# Mutational analysis of a minibinder against PuuR

The target was the HTH-type transcriptional regulator PuuR from Bacillota.

Target sequence: MKDFNFIIGKNLNSIRKQKNLSLDKVALLTGVSKAMLAQIERGNSNPTVTTLWKIATGLNVSFSYFMEEKSHEVTCVTHDNIKPIIEGDGKMRVYPLFPYDSKRRFEIFNIELEPGCSHQSPPHNDGIEEYIIVNKGEMEMIIGDDKYKLKYGDAIRYMANKAHCYKNISNTLASFQNIIYYFK

Starting binder sequence: SRVQKVFSLLDLAVLPMNRRNLFELFDQADDVLDAVRATGSEDEADRLLDDLAYDIQVQAWRARNYGN

Backbone model:
């Protein structure tokens, strides 16, 4: 449990050596003092999340790099064990099946919409595309000004830099997988 | 690990959240991580980490979907 410091320190040393950087150069790039960086590398410091953010940003790595461990070959997710995000006054349930991981650069949700539920999203930053695959019922997508009706087995891919809306226009439950890929 | 999941979700949160809300989330995360370090109970540490991960996921999802 307390071994965070040693994992962080090991990974900081590893990326610094990989990039052929001295502690002085890392201090310049990150705005974190050389003394603090040395203590972090030795596992002798509990850096704050803000300090880790400065280091990650300055070295152009993700937060999760510092806690990196071997990926499992197989990951099985049991839907009943997922605590959903509840939206739409209870009519929309968002189940994170595979949360975002900076190495894979995508996240996957299962989303349930009760009849009549509508969800509007503003345009996102460039460099994001989304996929929707319908696994139950039917729904309507509105992307910009265009409408697309989707039923079981249908899928759509769209660039997320436009406003988009999905609606359950039927009188039965609709469910779909939503894959969000962060390619930039 | 549960800690790695938290940090992966912090990576996600950086994308949609404005700077002020992001640093408030960082402070929240620091408080929870301090509580995790202080407890002698593995069950309590796991609960704290699971709750933090859920909180980050919710905040990041809402920031992306509703704006800041």
């Amino acid at each position: 449990m307390k071994d965070f410091n040693f994992i962080i320190g090991k990974n900081l040393n590893s990326i610094r050596k990989q990039k052929n950087l001295s502690l002085d150069k890392v201090a310049l790039l990150t705005g974190v003092s050389k003394a603090m960086l040395a203590q972090i590398e030795r596992g002798n410091s509990n850096p704050t999340v803000t300090t880790l953010w400065k280091i990650a940003t300055g070295l152009n790595v993700s937060f999760s790099y510092f806690m990196e461990e071997k990926s499992h070959e197989v990951t099985c997710v049991t839907h009943d064990n997922i605590k959903p995000i509840i939206e739409g006054d209870g009519k929309m349930r968002v189940y994170p099946l595979f949360p975002y991981d900076s190495k894979r650069r995508f996240e996957i949700f299962n989303i349930e919409l009760e009849p009549g539920c509508s969800h509007q999203s503003p345009p996102h930053n460039d460099g994001i595309e989304e996929y929707i695959i319908v696994n139950k019922g039917e729904m309507e997508m509105i992307i910009g000004d265009d409408k697309y009706k989707l039923k079981y087995g249908d899928a759509i891919r769209y660039m997320a830099n436009k406003a988009h809306c999905y609606k359950n226009i039927s009188n039965t439950l609709a469910s779909f997988q939503n894959i969000i890929y962060y390619f930039k | 690990s549960r800690v790695q999941k938290v940090f992966s979700l912090l990576d996600l949160a950086v994308l949609p959240m404005n700077r002020r809300n992001l640093f408030e989330l960082f402070d929240q995360a620091d408080d929870v991580l301090d509580a995790v370090r202080a407890t002698g109970s593995e069950d309590e540490a796991d609960r704290l980490l699971d709750d933090l991960a859920y909180d980050i996921q919710v905040q990041a999802w809402r920031a992306r979907n509703y704006g800041n």

All structures and effects on binding described here were predicted computationally rather than measured.

## Mutant 1

The mutations L9->K, L10->N and L15->F brought a large decline in predicted affinity from the starting design, which remained the template. In binder helix 1, L10 had rested against target F63 and L15 against target Y182, while L9 had grazed target P99. The mutant could not be placed reliably. A polar asparagine beside F63 may have been costly, but its effect was not isolated.

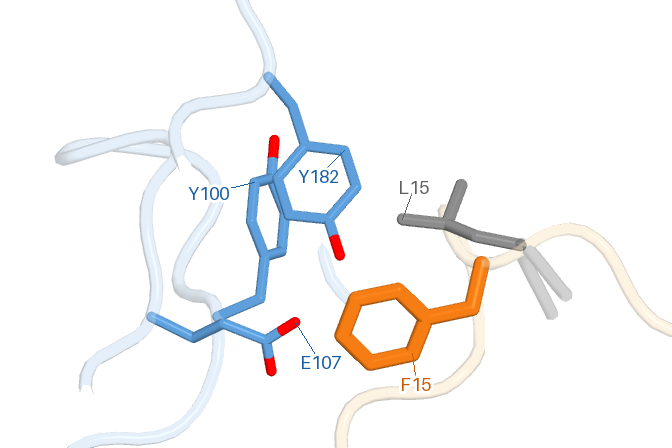
L15->F near target Y100, E107 and Y182, with the old side chain gray, the new one orange and target residues blue. These views use one predicted model apiece and draw its polar contacts as dashes; the text follows the consensus of the predictions, so the two can differ.

## Mutant 2

With L12->A, Y54->H, Q57->E and A60->L, the binder's predicted hold was essentially unchanged, and the template was kept. A12 retained target Y100 but lost E107 and Y182. In helix 3, H54 exchanged a hydrogen bond to the backbone of target P84 for contact with I85, E57 lost target F109, and position 60 stayed off the interface. The lost contacts were apparently dispensable or compensated.

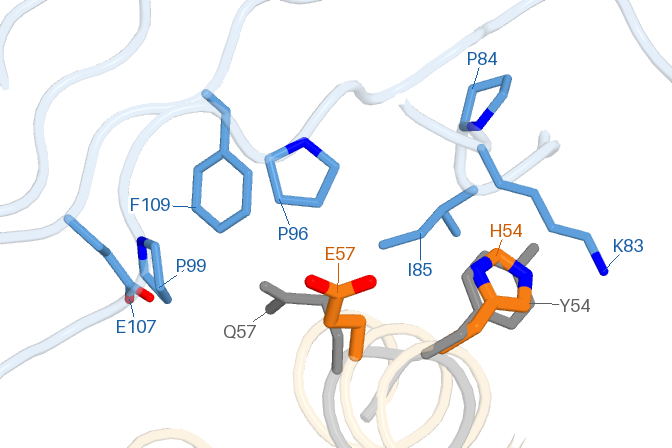
Y54->H and Q57->E near target K83, P84, I85, P96 and F109.

## Mutant 3

The D11->L, D30->L mutant was predicted to underperform the template severely and was discarded. Binder D11 had hydrogen-bonded to the backbone of target F63 and S64 and to the S64 side chain, and D30, in helix 2, to the backbone of target V49. Leucine side chains cannot accept such bonds, which may explain why no dependable binding mode emerged.

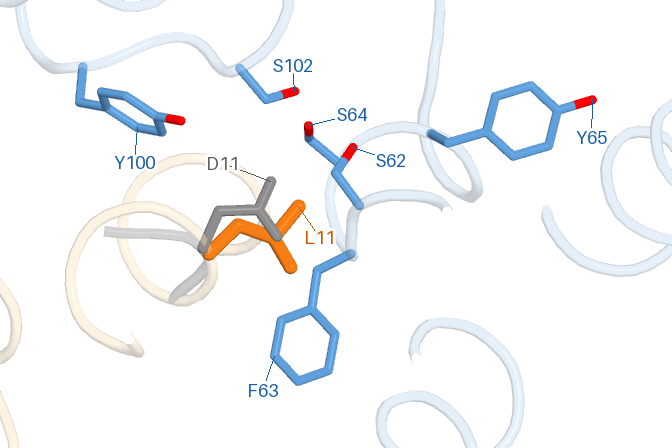
D11->L, overlaid on the template's pose, near target S62, F63 and S64.

## Mutant 4

Introducing Q4->G and R64->K was predicted to raise binding, and this mutant became the template. G4 largely withdrew from target M67, while K64, in helix 3, kept the arginine's contacts with target H124 and I180 and its salt bridge to E130. Binder F7 gained target I8 and F66 while losing S64, and binder R37 formed a hydrogen bond to target N5. Since neither mutated residue gained contacts, the benefit may have been indirect.

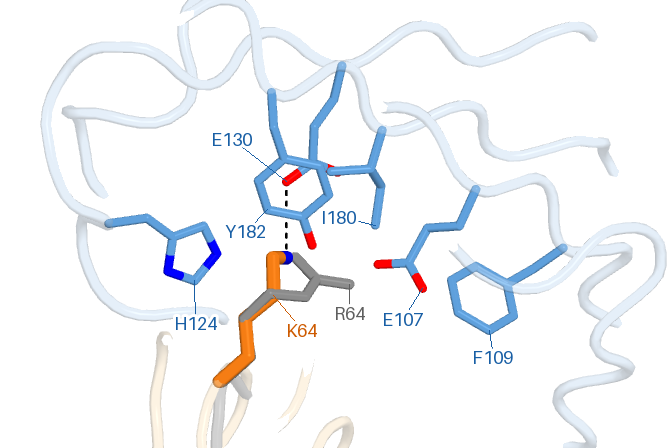
R64->K near target H124, E130 and I180.

## Mutant 5

Compared with the template, the A29->V, L33->F, D55->S mutant was predicted to be the stronger binder and replaced it. In helix 2, V29 settled against target V49, which alanine had scarcely reached, and F33 preserved the contact with target F4. Position 55 made no lasting contact in either form. The larger nonpolar side chains plausibly covered this hydrophobic patch better.

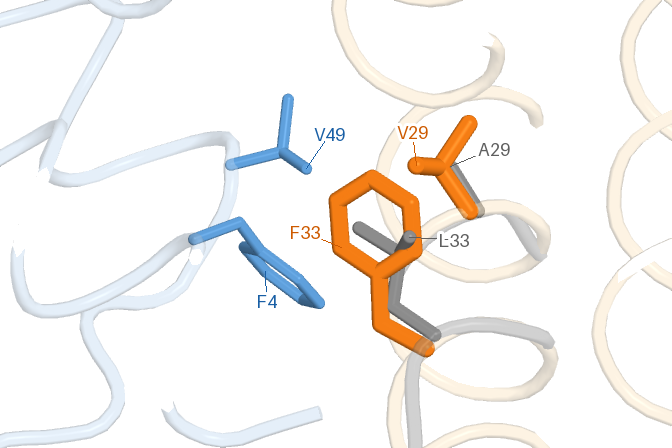
L33->F and A29->V beside target F4 and V49.

## Mutant 6

Carrying D11->P, L12->A, F23->Y and R37->L, the binder was predicted to bind far worse than the template and was rejected. P11 lost the hydrogen bonds to target S62, F63 and S64. A12 and Y23 only skimmed the target, the latter loosening from W53, and L37 traded target F4, N5 and N46 for M1. Proline, which also distorts helices, was a likely contributor.

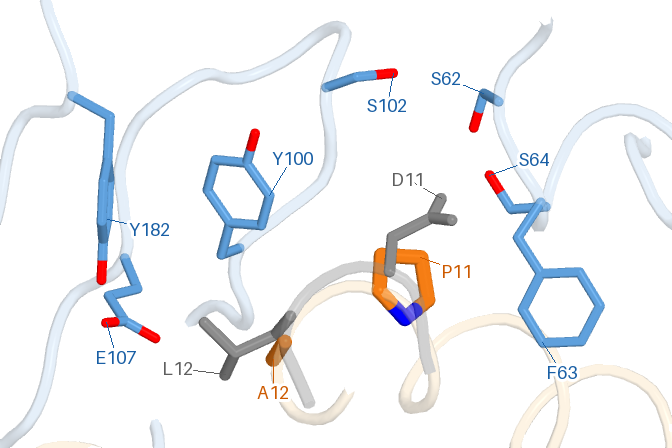
D11->P and L12->A near target S62, F63, S64 and Y100.

## Mutant 7

F26->Y, E42->K, Q57->E and R62->E produced a decline in computed affinity, so the template stood. Y26 kept target V49, W53 and F63, and position 42 remained peripheral. However, E62 replaced a salt bridge to target E87 with a like-charge pairing, and E57 lay near target E107. Repulsion was a plausible cause, particularly at position 62, since Q57->E had been tolerated in mutant 2.

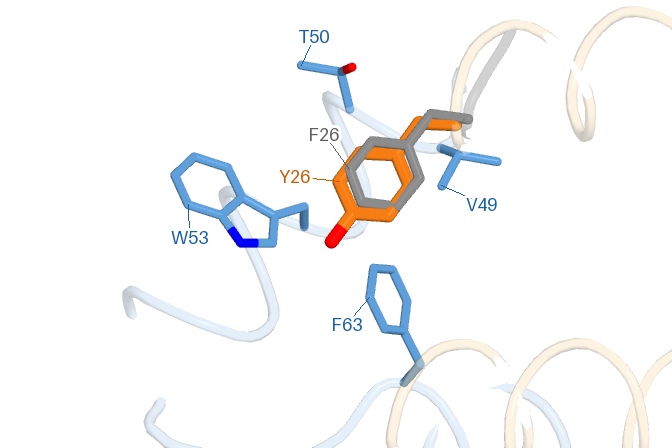
F26->Y near target V49, T50, W53 and F63.

## Mutant 8

With F7->M, P16->T, N21->R and A60->V, the modelled hold on the target tightened, and the mutant became the template. M7 kept target F63 and M67, added S64 and released I8, L52 and F66. The other mutated positions made no persistent contact. Binder L15 shifted from target Y182 to Y100, and its backbone hydrogen-bonded to target N125. Removing the adjacent proline may have let the end of helix 1 adjust, although no mutation was tested alone.

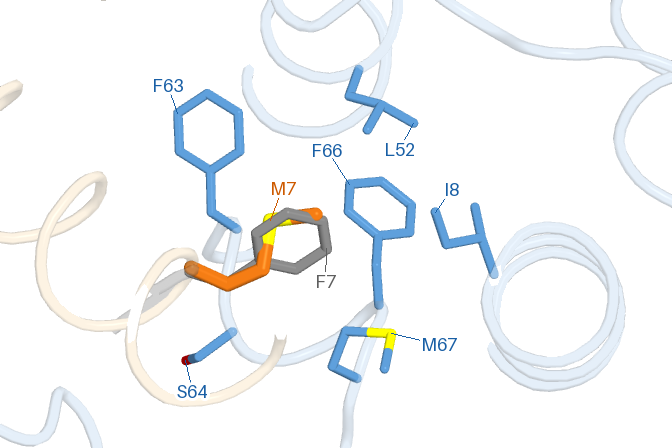
F7->M near target I8, L52, F63, S64, F66 and M67.

## Mutant 9

The L10->M, L15->R, D34->E, R62->Q mutant underperformed the template in the prediction and was dropped. M10 still met target F63, R15 left target Y100 for Y182 and the K184 backbone, and E34 lay clear of the target. Q62 reduced the salt bridge with target E87 to a hydrogen bond. Together with mutant 7, this suggested a preference for positive charge at position 62.

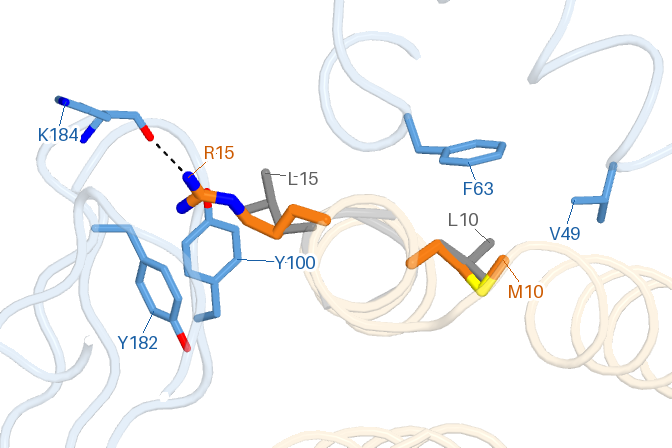
L15->R and L10->M near target F63, Y100, Y182 and K184.

## Mutant 10

Introducing L10->V, L15->P, F33->H and N65->Q was expected to lower binding sharply, and the template was retained. V10 kept target F63, and Q65 kept the hydrogen bonds to target H119 and S121. In contrast, P15 lost target Y100 and H33 lost target F4, while binder S1 no longer bonded to target E69. Reduced packing against the two aromatic rings offered one explanation.

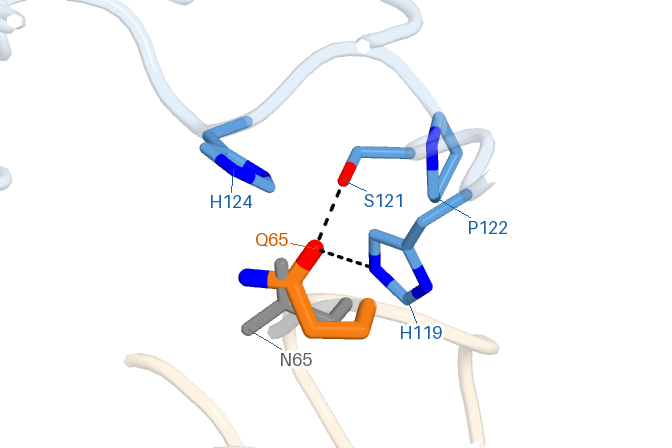
N65->Q near target H119, S121, P122 and H124.

## Mutant 11

Relative to the template, the K5->T, L12->A, M17->L, L52->D mutant was computed to be the stronger binder and was carried forward. A12 kept target Y100 and vacated Y182, which binder L15 now reached. Binder D11 also gained target Y100, and binder A45 gained target M1. T5, L17 and D52 made no stable target contact. Alanine may have made room for its neighbours, but mutant 2 had contained it without benefit, so the cause remained uncertain.

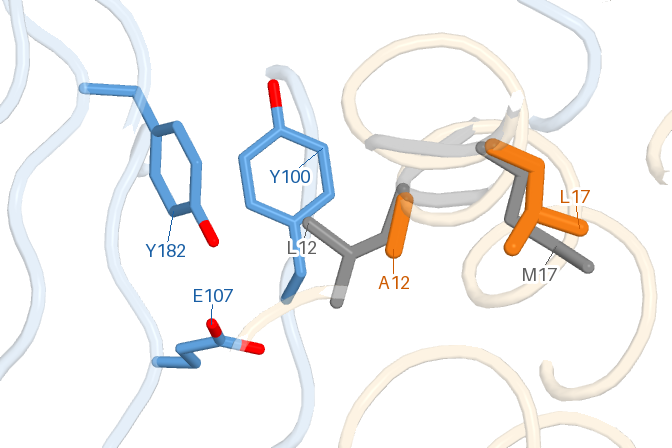
L12->A and M17->L, shown with target Y100, E107 and Y182.

## Mutant 12

Carrying L10->I, D30->L, F33->L and N65->R, the binder was modelled as binding far worse than the template, which stayed in place. I10 preserved contact with target F63, but L30 lost the bond to the target V49 backbone and L33 lost target F4. R65 lay against target H119 without bonding to it or to S121. Losing polar anchors on two helices at once probably contributed.

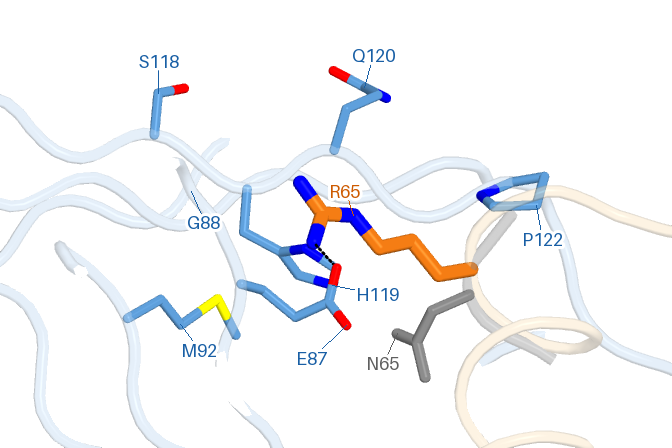
N65->R near target E87, H119, Q120 and P122.

## Mutant 13

R19->E and V58->I caused no clear departure from the template's predicted affinity and were not adopted. E19, in helix 2, lost contact with target W53, while I58 rested on target I85 as valine had. The arginine contact therefore seemed expendable, and position 58 appeared to accommodate a slightly larger branched side chain.

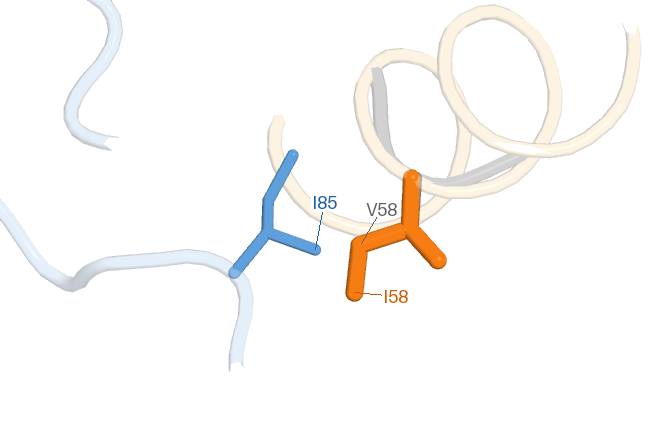
V58->I beside target I85.

## Mutant 14

With D11->P and A12->I, the predicted hold loosened greatly, and the template was kept. I12 added contact with target Y182, but P11 touched only target Y100 and lost the hydrogen bonds to F63 and S64. Because earlier templates had accommodated the similarly sized leucine at position 12, replacement of the aspartate was the likelier cause.

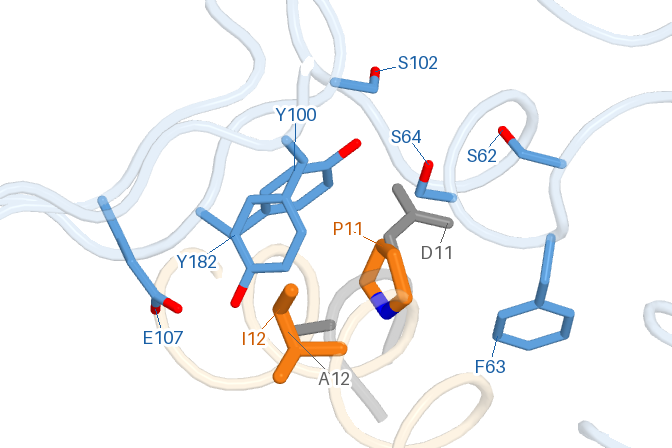
D11->P and A12->I near target F63, S64, Y100 and Y182.

## Mutant 15

The G4->L, D11->Y, D30->Q mutant fell far short of the template in predicted binding and was set aside. L4 leaned on target M67, and Q30 preserved the bond to the target V49 backbone. Y11 lay against target S62, Y100 and S102 but made none of the aspartate's hydrogen bonds, and binder V14 lost target F63. Aromatic packing apparently could not substitute for the small carboxylate.

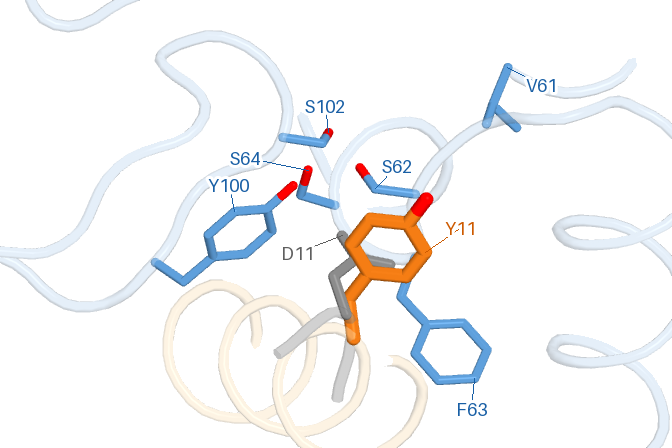
D11->Y near target S62, F63, S64, Y100 and S102.

## Mutant 16

Introducing M7->W, Q57->I, W61->H and N65->V lowered computed binding steeply, leaving the template unchanged. W7 added target V49 and L52, and I57 moved from target P96 to I85. Binder W61 had spanned target I85, E87, M92, V94, F109 and H119, whereas histidine reached only I85. V65 could not hydrogen-bond to target H119 or S121. The weakened fit of helix 3 against these strands probably outweighed any gain elsewhere.

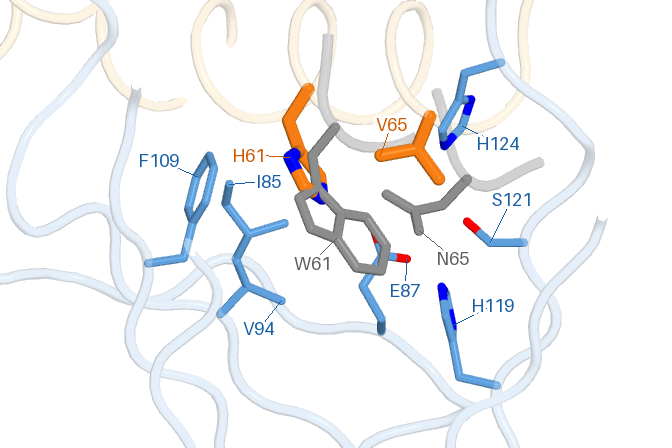
W61->H and N65->V near target I85, V94, F109, H119 and S121.

## Mutant 17

Against the template, the D11->Y, D30->F, K64->L, N65->Q mutant was predicted to be much the weaker binder and was discarded. No reliable complex was obtained. The mutations removed both backbone-binding aspartates and the lysine that, in the template, paired with target E107 and hydrogen-bonded to Y182. The largely nonpolar replacements presumably could not satisfy these partners.

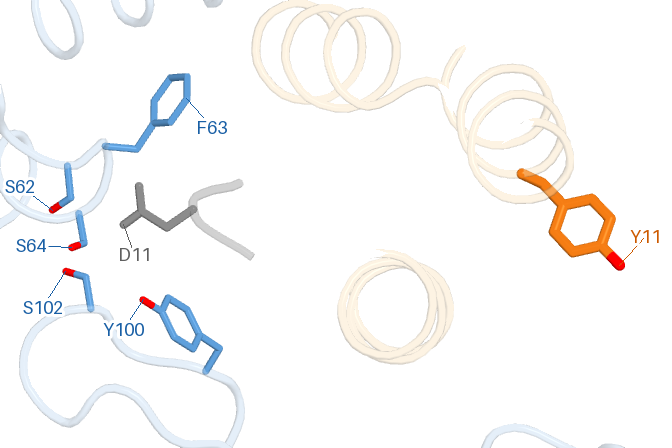
D11->Y, overlaid on the template's pose, near target S62, F63 and S64.

## Mutant 18

Carrying V29->K, V36->F and V58->P, the binder was expected to bind far worse than the template and was rejected. The valines had contacted target V49, M1 and I85, respectively. The mutant's placement was too uncertain to assign new contacts. A charge beside V49, crowding at M1 or a proline within helix 3 could each have contributed.

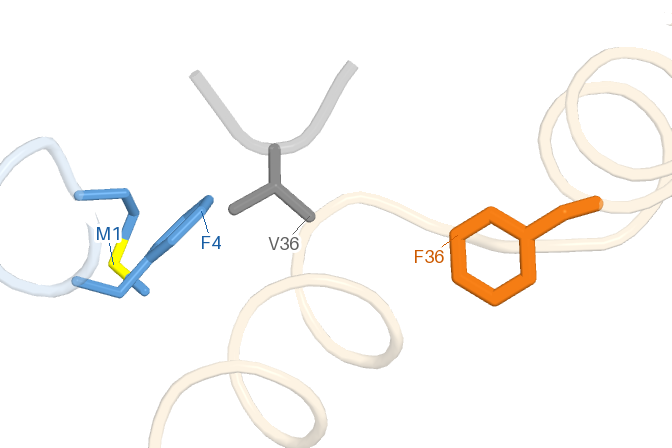
V36->F, overlaid on the template's pose, near target M1 and F4.

## The final design and the preferences of PuuR

Mutant 11 was the best design, with predicted binding far better than that of the starting binder. It had accumulated Q4->G, K5->T, F7->M, L12->A, P16->T, M17->L, N21->R, A29->V, L33->F, L52->D, D55->S, A60->V and R64->K.

Final binder sequence: SRVGTVMSLLDAAVLTLNRRRLFELFDQVDDVFDAVRATGSEDEADRLLDDDAYSIQVQVWRAKNYGN

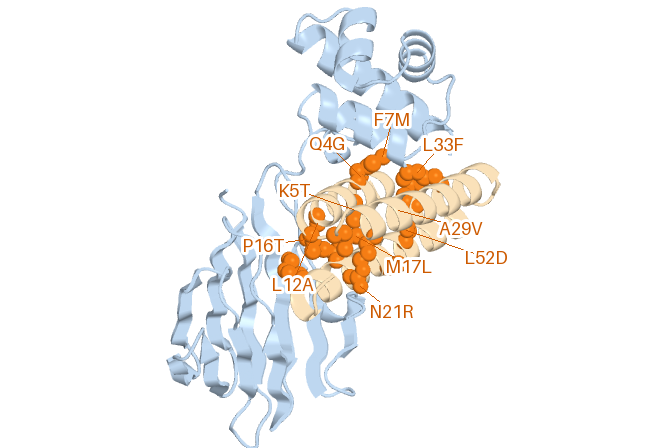
The final complex, with the target pale blue, the binder pale orange and side chains that differ from the start as orange spheres.

Because mutations were always combined, preferences at single positions remained inferences. In binder helix 1, the predictions most consistently favored D11, hydrogen-bonded to target F63 and S64. Nonpolar M7, L10 and V14 surrounded target F63, L15 met target Y100 and Y182, and alanine sufficed at position 12.

In helix 2, the predictions favored hydrophobic F23, F26, V29 and F33 over the surface formed by target F4, V49 and W53, together with a hydrogen-bond acceptor at position 30 for the V49 backbone. In helix 3, they favored the large aromatic W61 across the target's strands, valine or isoleucine at position 58, and N65 bonded to target H119 and S121. Positive side chains at positions 62 and 64 complemented target E87 and E107.

The predictions disfavored combinations that replaced D11, shrank W61, made positions 30 or 65 nonpolar, or removed the positive charge facing target E87. They likewise argued against polar residues at binder positions 10, 29 and 33, and against prolines at helical interface positions.